# Mutating a minibinder against an Actinomycetota Nudix hydrolase domain-containing protein

Target sequence: MTGDFSVRSRETLLRSHVFRVDRLVVEAPDGSLFERDVAAHPGAVAVLAVNGRGEVGLIHQYRATVGRLCWEIPAGTLDREGETPLEAAKRELVEELGIAAGSWREIGRFMNSPGWTDQVMVVFEARDLDERPRDPDGPEERLAEVAWFAPEALRRVLRAEEALDSTTAVAVHRVLGGFLDER

Starting binder: NEAEEKWREALLALQAEARRMYEEKVANGKASKEYKRTYNDLVKEFFVAIADGDNDAADGFVQQILALLRQ

In silico complex, binder last:
């Protein structure tokens, strides 16, 4: 449903490794034109992994966008031709945590920030975990701390974040419930 | 205060070094499932203490981690 808006032109202003910045000229239903600069993103996956003790696996990794370490569930970009979101999620879990899982459930698809990017995050719950050799991709993941938190400890750690990663917040709420309701 | 912040940063750096030592043990096949569980439980407690702003407790946990790694 376009609401009678239409894209009249698209010019790529920047190409990065992960995304591009496009300038759109859009025609509104009243015939007026306006410009919007948007980040076109291939999409991403994230995994809330729960071990046999009911603990959630998080990584504490550097995020250059905010210049600090952030607690997050494992996540990665959908940047491989022909790879499904589930296949990417399985690969990312092994790469970042060194874990394979026997049980997988897609728990939702979320737009993180539709005001400036079309990124969609496909989020999975993974259970029945088994160890594999890690193969981290890049210094942020290679140097990241990994920790497993039961729900009460998880709440304390995530509430201490200056600003909580939205994908992590949504995943925890959908799987454990009550996180956003809790004091 | 600045002293507490510097202490916290030092504790985080010490845990990062401990993680490197642990990963070496794992890579060399020197960490049983029980050993890995003990390490991970201590790391969890360390990061909870950090989140609570309790540097004394965090210091205690990272010392236990290092003691484990010397075994």
């Amino acid at each position: 449903m376009t609401g009678d808006f239409s894209v009249r032109s698209r010019e790529t202003l920047l190409r990065s490794h992960v995304f591009r910045v496009d300038r759109l000229v859009v025609e509104a239903p009243d015939g007026s034109l306006f410009e919007r600069d948007v980040a076109a993103h291939p999409g991403a996956v994230a995994v809330l992994a729960v071990n046999g003790r009911g603990e959630v696996g998080l990584i504490h990794q550097y995020r250059a966008t905010v210049g600090r370490l952030c607690w997050e569930i494992p996540a990665g970009t959908l940047d491989r031709e022909g790879e499904t979101p589930l296949e990417a999620a399985k690969r990312e879990l092994v790469e970042e945590l060194g874990i394979a899982a026997g049980s997988w459930r897609e728990i939702g698809r979320f737009m993180n920030s539709p005001g400036w990017t079309d990124q969609v995050m496909v989020v999975f719950e993974a259970r029945d975990l088994d160890e594999r050799p890690r193969d981290p991709d890049g210094p942020e993941e290679r140097l990241a701390e990994v920790a497993w938190f039961a729900p009460e400890a998880l709440r304390r750690v995530l509430r201490a974040e200056e600003a909580l990663d939205s994908t992590t917040a949504v995943a925890v709420h959908r799987v454990l419930g009550g996180f956003l309701d809790e004091r | 205060n600045e002293a507490e912040e510097k202490w916290r940063e030092a504790l985080l750096a010490l845990q990062a070094e401990a993680r490197r030592m642990y990963e070496e043990k794992v890579a060399n096949g020197k960490a049983s499932k029980e050993y890995k569980r003990t390490y991970n439980d201590l790391v969890k407690e360390f990061f909870v203490a950090i989140a609570d702003g309790d540097n004394d407790a965090a210091d205690g946990f990272v010392q236990q981690i290092l003691a484990l790694l010397r075994q």

All structures and binding outcomes here are computed, and none has been measured in an experiment.

## A16I, R37K and F47M

It would seem that A16I, R37K and F47M leave predicted affinity far lower, so the parent sequence stays. The mutant cannot be placed reliably on the target. In the parent, Phe47 on binder helix 2 rests against the target's Trp71, Glu145 and Phe149, a partly aromatic surface that flexible methionine may fill poorly. However, binder Ala16 grazes target Glu145 and binder Arg37 lies against target Arg53, so any of the mutations could contribute.

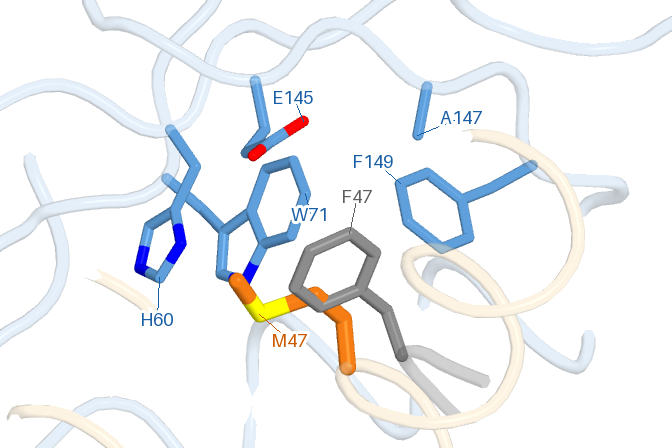
F47M beside target Trp71, Glu145 and Phe149, with the old side chain gray, the new one orange and target residues blue. Throughout, dashed lines are the polar contacts of just the one model drawn; the text counts only contacts that most of the models share.

## E23S, A51I and D52S

E23S, A51I and D52S give what is predicted to be a much worse binder, with no dependable binding position. Serine cannot form the salt bridges that binder Glu23 and Asp52 make with target Arg134 and Arg156. Isoleucine may also be too bulky where binder Ala51 meets target Val157. The mutant is dropped.

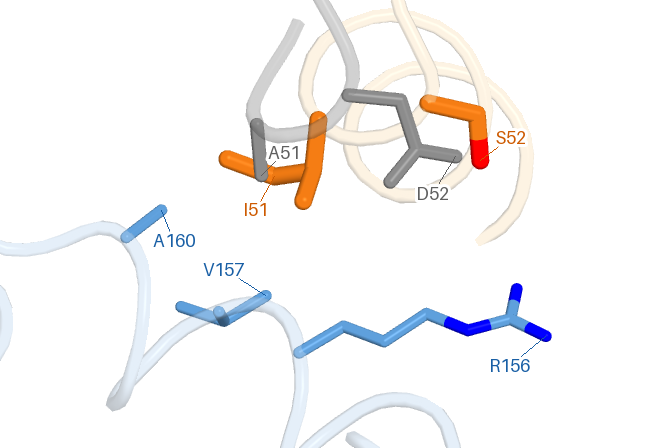
A51I and D52S with target Arg156, Val157 and Ala160.

## K36L, F47I and A51F

After K36L, F47I and A51F, the binder is expected to show a large loss in affinity, and the parent stays. The mutant's placement is uncertain. Leucine gives up the charge pairing binder Lys36 with target Glu131, while the other mutations remove a ring from the target's aromatic patch and add one beside its Val157. Their effects cannot be separated.

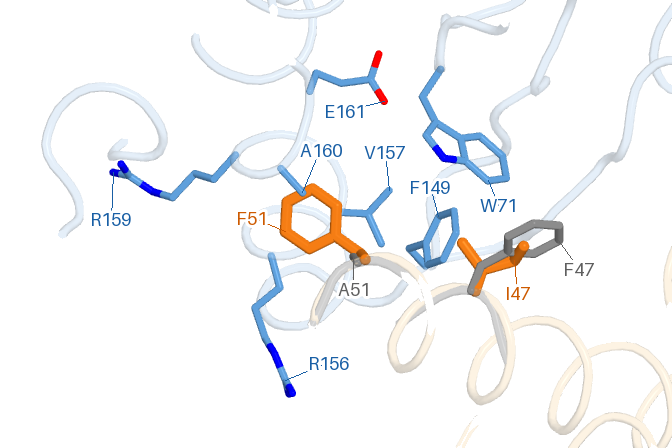
F47I and A51F laid onto the parent's pose, with target Trp71, Phe149 and Val157.

## D52E

For D52E, the prediction is that binding is flat. Glutamate keeps the salt bridge to target Arg156, and its longer side chain also lies against that arginine. Either acid appears to serve here, and the parent keeps Asp52.

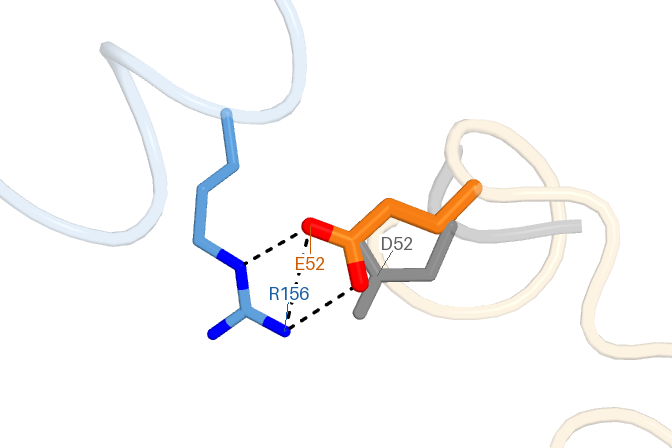
D52E with target Arg156.

## K44E

With K44E, affinity for the target is predicted to increase, and this mutant becomes the parent sequence. Lys44, on binder helix 2, leans on target Phe149. Glutamate keeps that contact, reaches target Ala153 and hydrogen-bonds to the backbone of target Ala150.

A carboxylate can accept a hydrogen bond from a backbone NH, which lysine cannot do, and this plausibly outweighs repulsion from the target's nearby Glu55. Binder Val48 also trades target Phe149 for Arg156, while binder Arg19 loses its close fit against target Leu143.

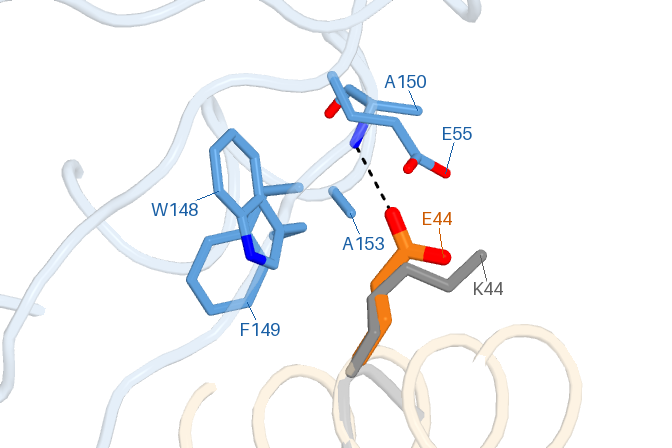
K44E with target Glu55, Phe149, Ala150 and Ala153.

## K36R

K36R would seem to leave predicted affinity where it was. Arginine, like lysine, lies against target Glu131 and forms a salt bridge with it, suggesting that either positive side chain will do. A new contact between binder Val43 and target Ala147 brings no evident benefit, and Lys36 stays.

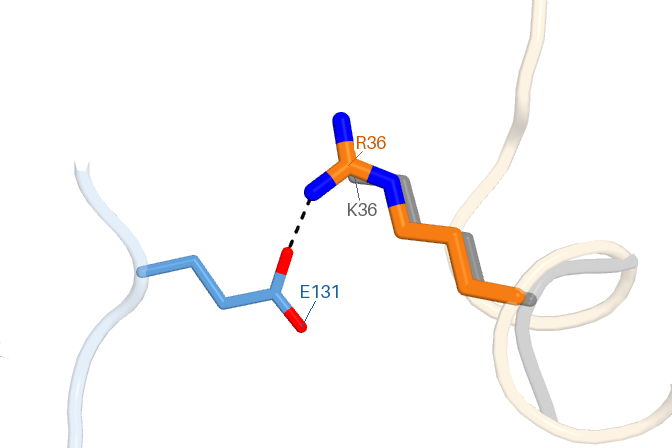
K36R with target Glu131.

## R37Q, D52E and F61Y

R37Q, D52E and F61Y make a better binder by prediction, and all are carried forward. Glutamine at binder position 37 still rests on target Arg53 but no longer sets one positive charge beside another. Glu52 again pairs with target Arg156, and position 61, on binder helix 3, has no lasting target contact before or after.

Relief of repulsion is an attractive explanation, since D52E alone was neutral in an earlier parent, but R37Q is never tested by itself.

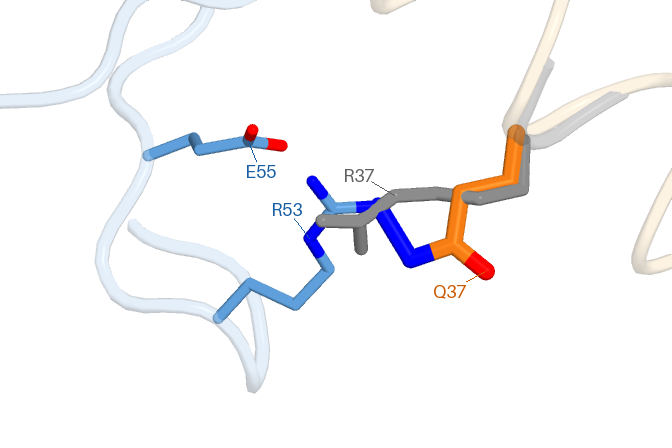
R37Q with target Arg53 and Glu55.

## A16E, K36F and F47V

After A16E, K36F and F47V, modelled affinity falls far below the parent's, and no trustworthy complex emerges. Binder Ala16 hydrogen-bonds through its backbone to target Glu145, so a glutamate here could bring like charges together. Phenylalanine at 36 cannot form the salt bridge to target Glu131, and valine at 47 is probably too small to span target Trp71, Glu145, Ala147 and Phe149. None is kept.

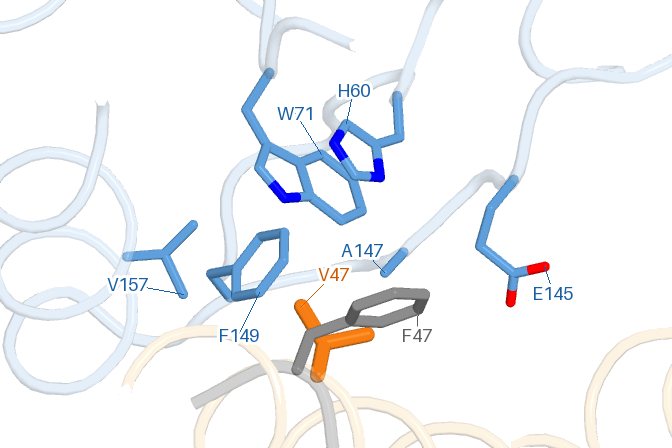
F47V with target Trp71, Glu145, Ala147 and Phe149.

## A16G

The call for A16G is that predicted binding holds level. The hydrogen bond to target Glu145 uses the binder's backbone, so it survives removal of the methyl group. Binder Gln15 settles against that same glutamate, while binder Gln37 loses its fit against target Arg53. The parent retains Ala16.

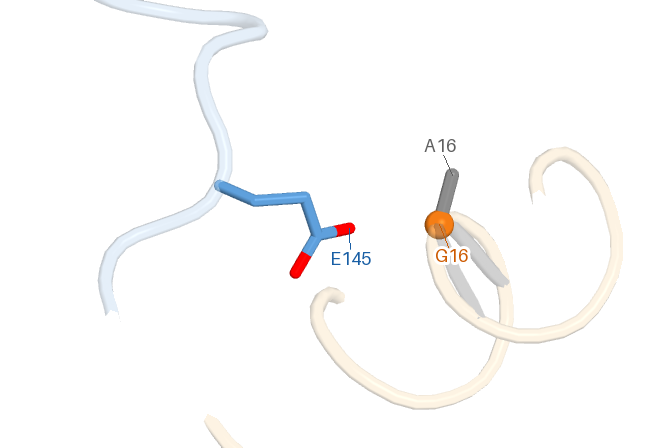
A16G with target Glu145.

## R19K, N40R and E44Y

With R19K, N40R and E44Y, affinity is expected to decrease sharply, so the parent is unchanged. The mutant has no reliable docking position. Arg19, on binder helix 1, forms a salt bridge with target Glu145, and lysine keeps the charge but offers less reach. Arginine adds bulk where binder Asn40 only brushes target Trp148, and tyrosine removes the carboxylate that bonds to the target's Ala150 backbone. Any of these might be costly.

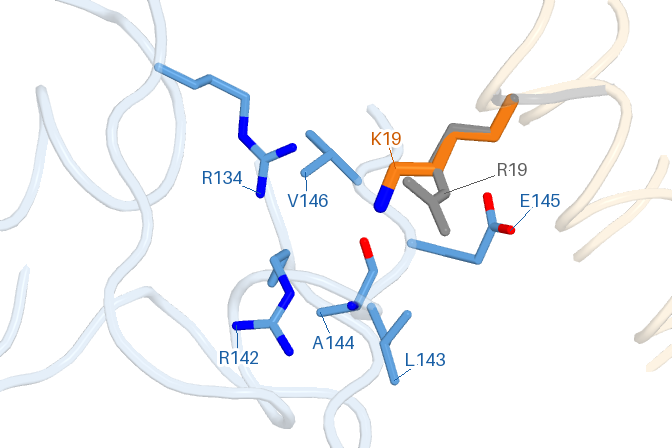
R19K laid onto the parent's pose, with target Arg134, Leu143 and Glu145.

## F47W

It would seem that F47W leaves computed affinity about the same. Tryptophan keeps contact with target Trp71, Glu145 and Phe149, exchanges Ala147 for His60, and adds a hydrogen bond to Glu145. Meanwhile, binder Ala16 loses its backbone bond to that glutamate, so gains and losses may cancel. The site evidently accommodates a larger ring, but Phe47 stays.

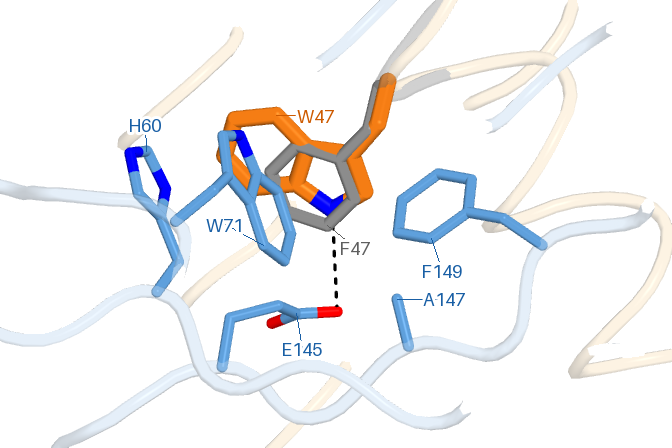
F47W with target His60, Trp71, Glu145 and Phe149.

## E44N, A51L and E52S

E44N, A51L and E52S yield a far worse predicted binder whose position on the target is unresolved. Asparagine may be too short to reach the target's Ala150 backbone, leucine may crowd target Val157, and serine forfeits the salt bridge to target Arg156. The parent stays. Every mutant that enlarges binder Ala51 fares badly, though always alongside other mutations.

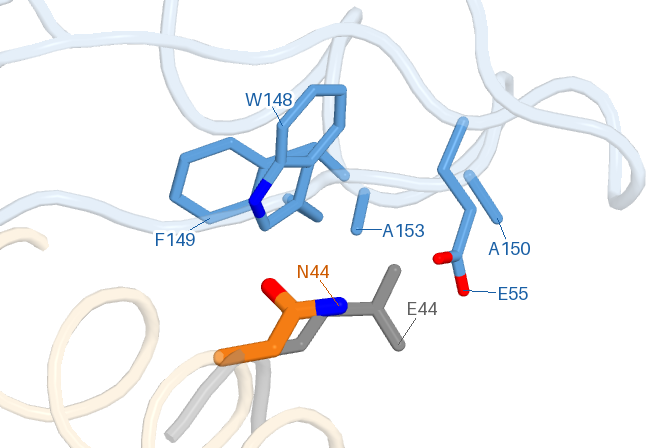
E44N with target Phe149, Ala150 and Ala153.

## W7Q, Y35D and N40S

After W7Q, Y35D and N40S, the binder shows a predicted gain in affinity, and this mutant becomes the parent. Binder positions 7 and 35 have no persistent target contact before or after, and Ser40 skims target Trp148 just as asparagine does. The contacts do not explain the gain, and no single mutation can be credited.

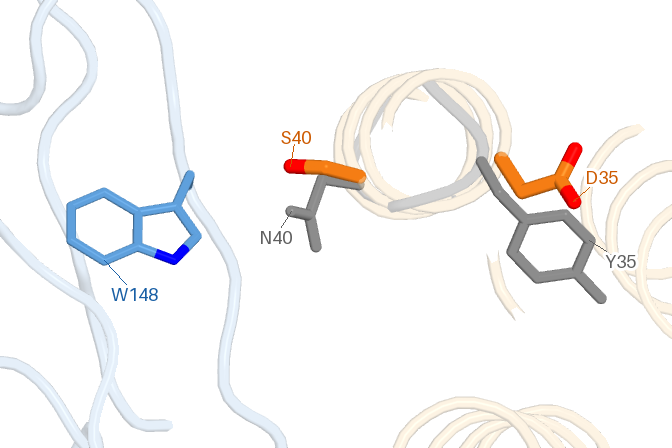
N40S and Y35D with target Trp148.

## N28D

For N28D, the computed verdict is that binding is flat. Position 28, on binder helix 1, makes no steady contact with the target as either residue, so the added charge probably has little to act on. Asn28 is retained.

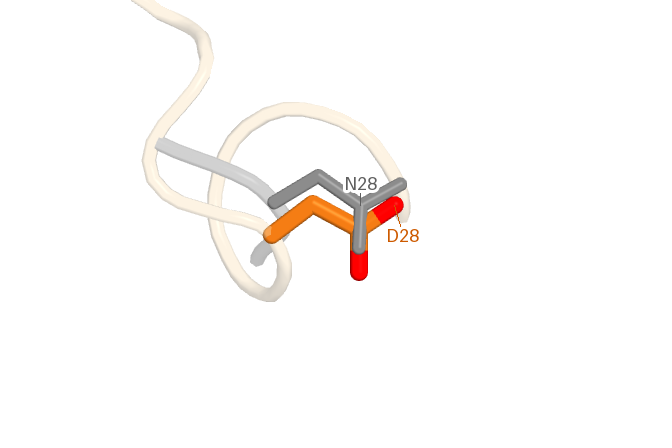
N28D, with no target residue close enough to draw.

## N28D, E45L and A57G

With N28D, E45L and A57G, affinity is expected to stay put. None of these positions, one on each binder helix, engages the target consistently before or after mutation. Binder Val43 picks up target Ala147, again without apparent benefit, and the parent stays.

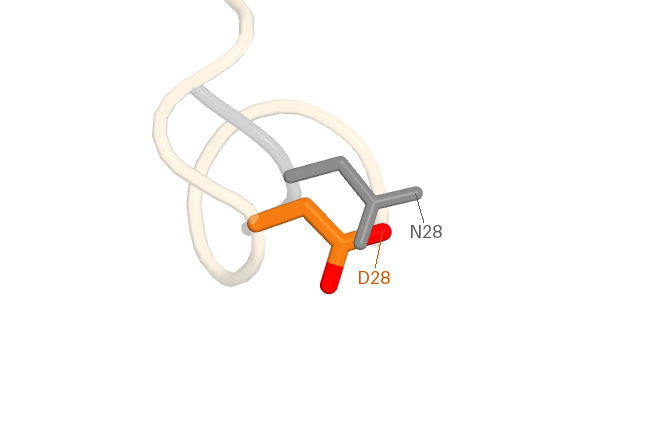
N28D in the combined mutant, with no target residue within drawing range.

## R19L, E44M and V48I

R19L, E44M and V48I would seem to leave predicted affinity much lower, and they are rejected. Binder Leu19 still touches target Glu145 but loses arginine's salt bridge to it and the hydrogen bond to the target's Leu143 backbone. Binder Met44 still covers target Phe149 and Ala153 but drops the bond to Ala150.

Binder Ile48 keeps target Ala153 while losing Arg156 and Val157, and binder Glu52 fits less closely against Arg156. Although like-charge pairings at 19 and 44 disappear, this apparently cannot make up for the lost polar bonds and packing.

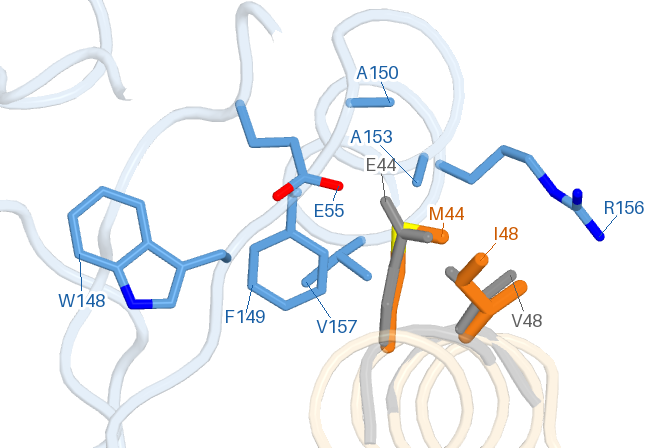
E44M and V48I with target Phe149, Ala150, Ala153, Arg156 and Val157.

## The resulting binder

The best design carries W7Q, Y35D, R37Q, N40S, K44E, D52E and F61Y. It is predicted to bind far better than the starting sequence, with a confidently modelled interface.

Final binder: NEAEEKQREALLALQAEARRMYEEKVANGKASKEDKQTYSDLVEEFFVAIAEGDNDAADGYVQQILALLRQ

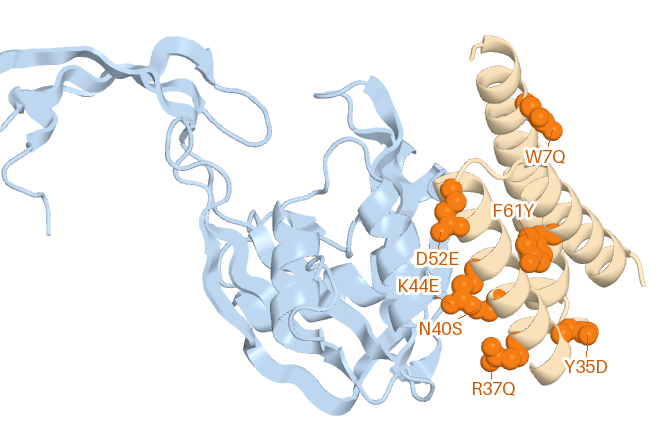
The whole final complex, with the target pale blue, the binder pale orange and side chains that differ from the start as orange spheres.

## What this target wants

The predictions favor a hydrophobic center on binder helix 2. Position 47 suits phenylalanine or tryptophan against target Trp71 and Phe149, while compact Val48 and Ala51 fit the target helix bearing Ala153 and Val157. Glutamate at 44, bonded to the target's Ala150 backbone, is the only mutation shown to help by itself.

Around that center, they favor complementary charges: lysine or arginine at 36 for target Glu131, and either acid at 52 for target Arg156. Beside target Arg53, neutral Gln37 offers a hydrogen bond and Asp41 a salt bridge, though Asp41 is never varied. On binder helix 1, Gln15, a small residue at 16 and Arg19 gather around target Glu145, while Glu23 pairs with target Arg134.

The predictions argue against nonaromatic residues at 47, extra bulk at 16, 48 or 51, and replacing Arg19, Glu44 or the other salt-bridging residues with uncharged ones. These warnings come from combined mutations, so each remains an inference about its own position.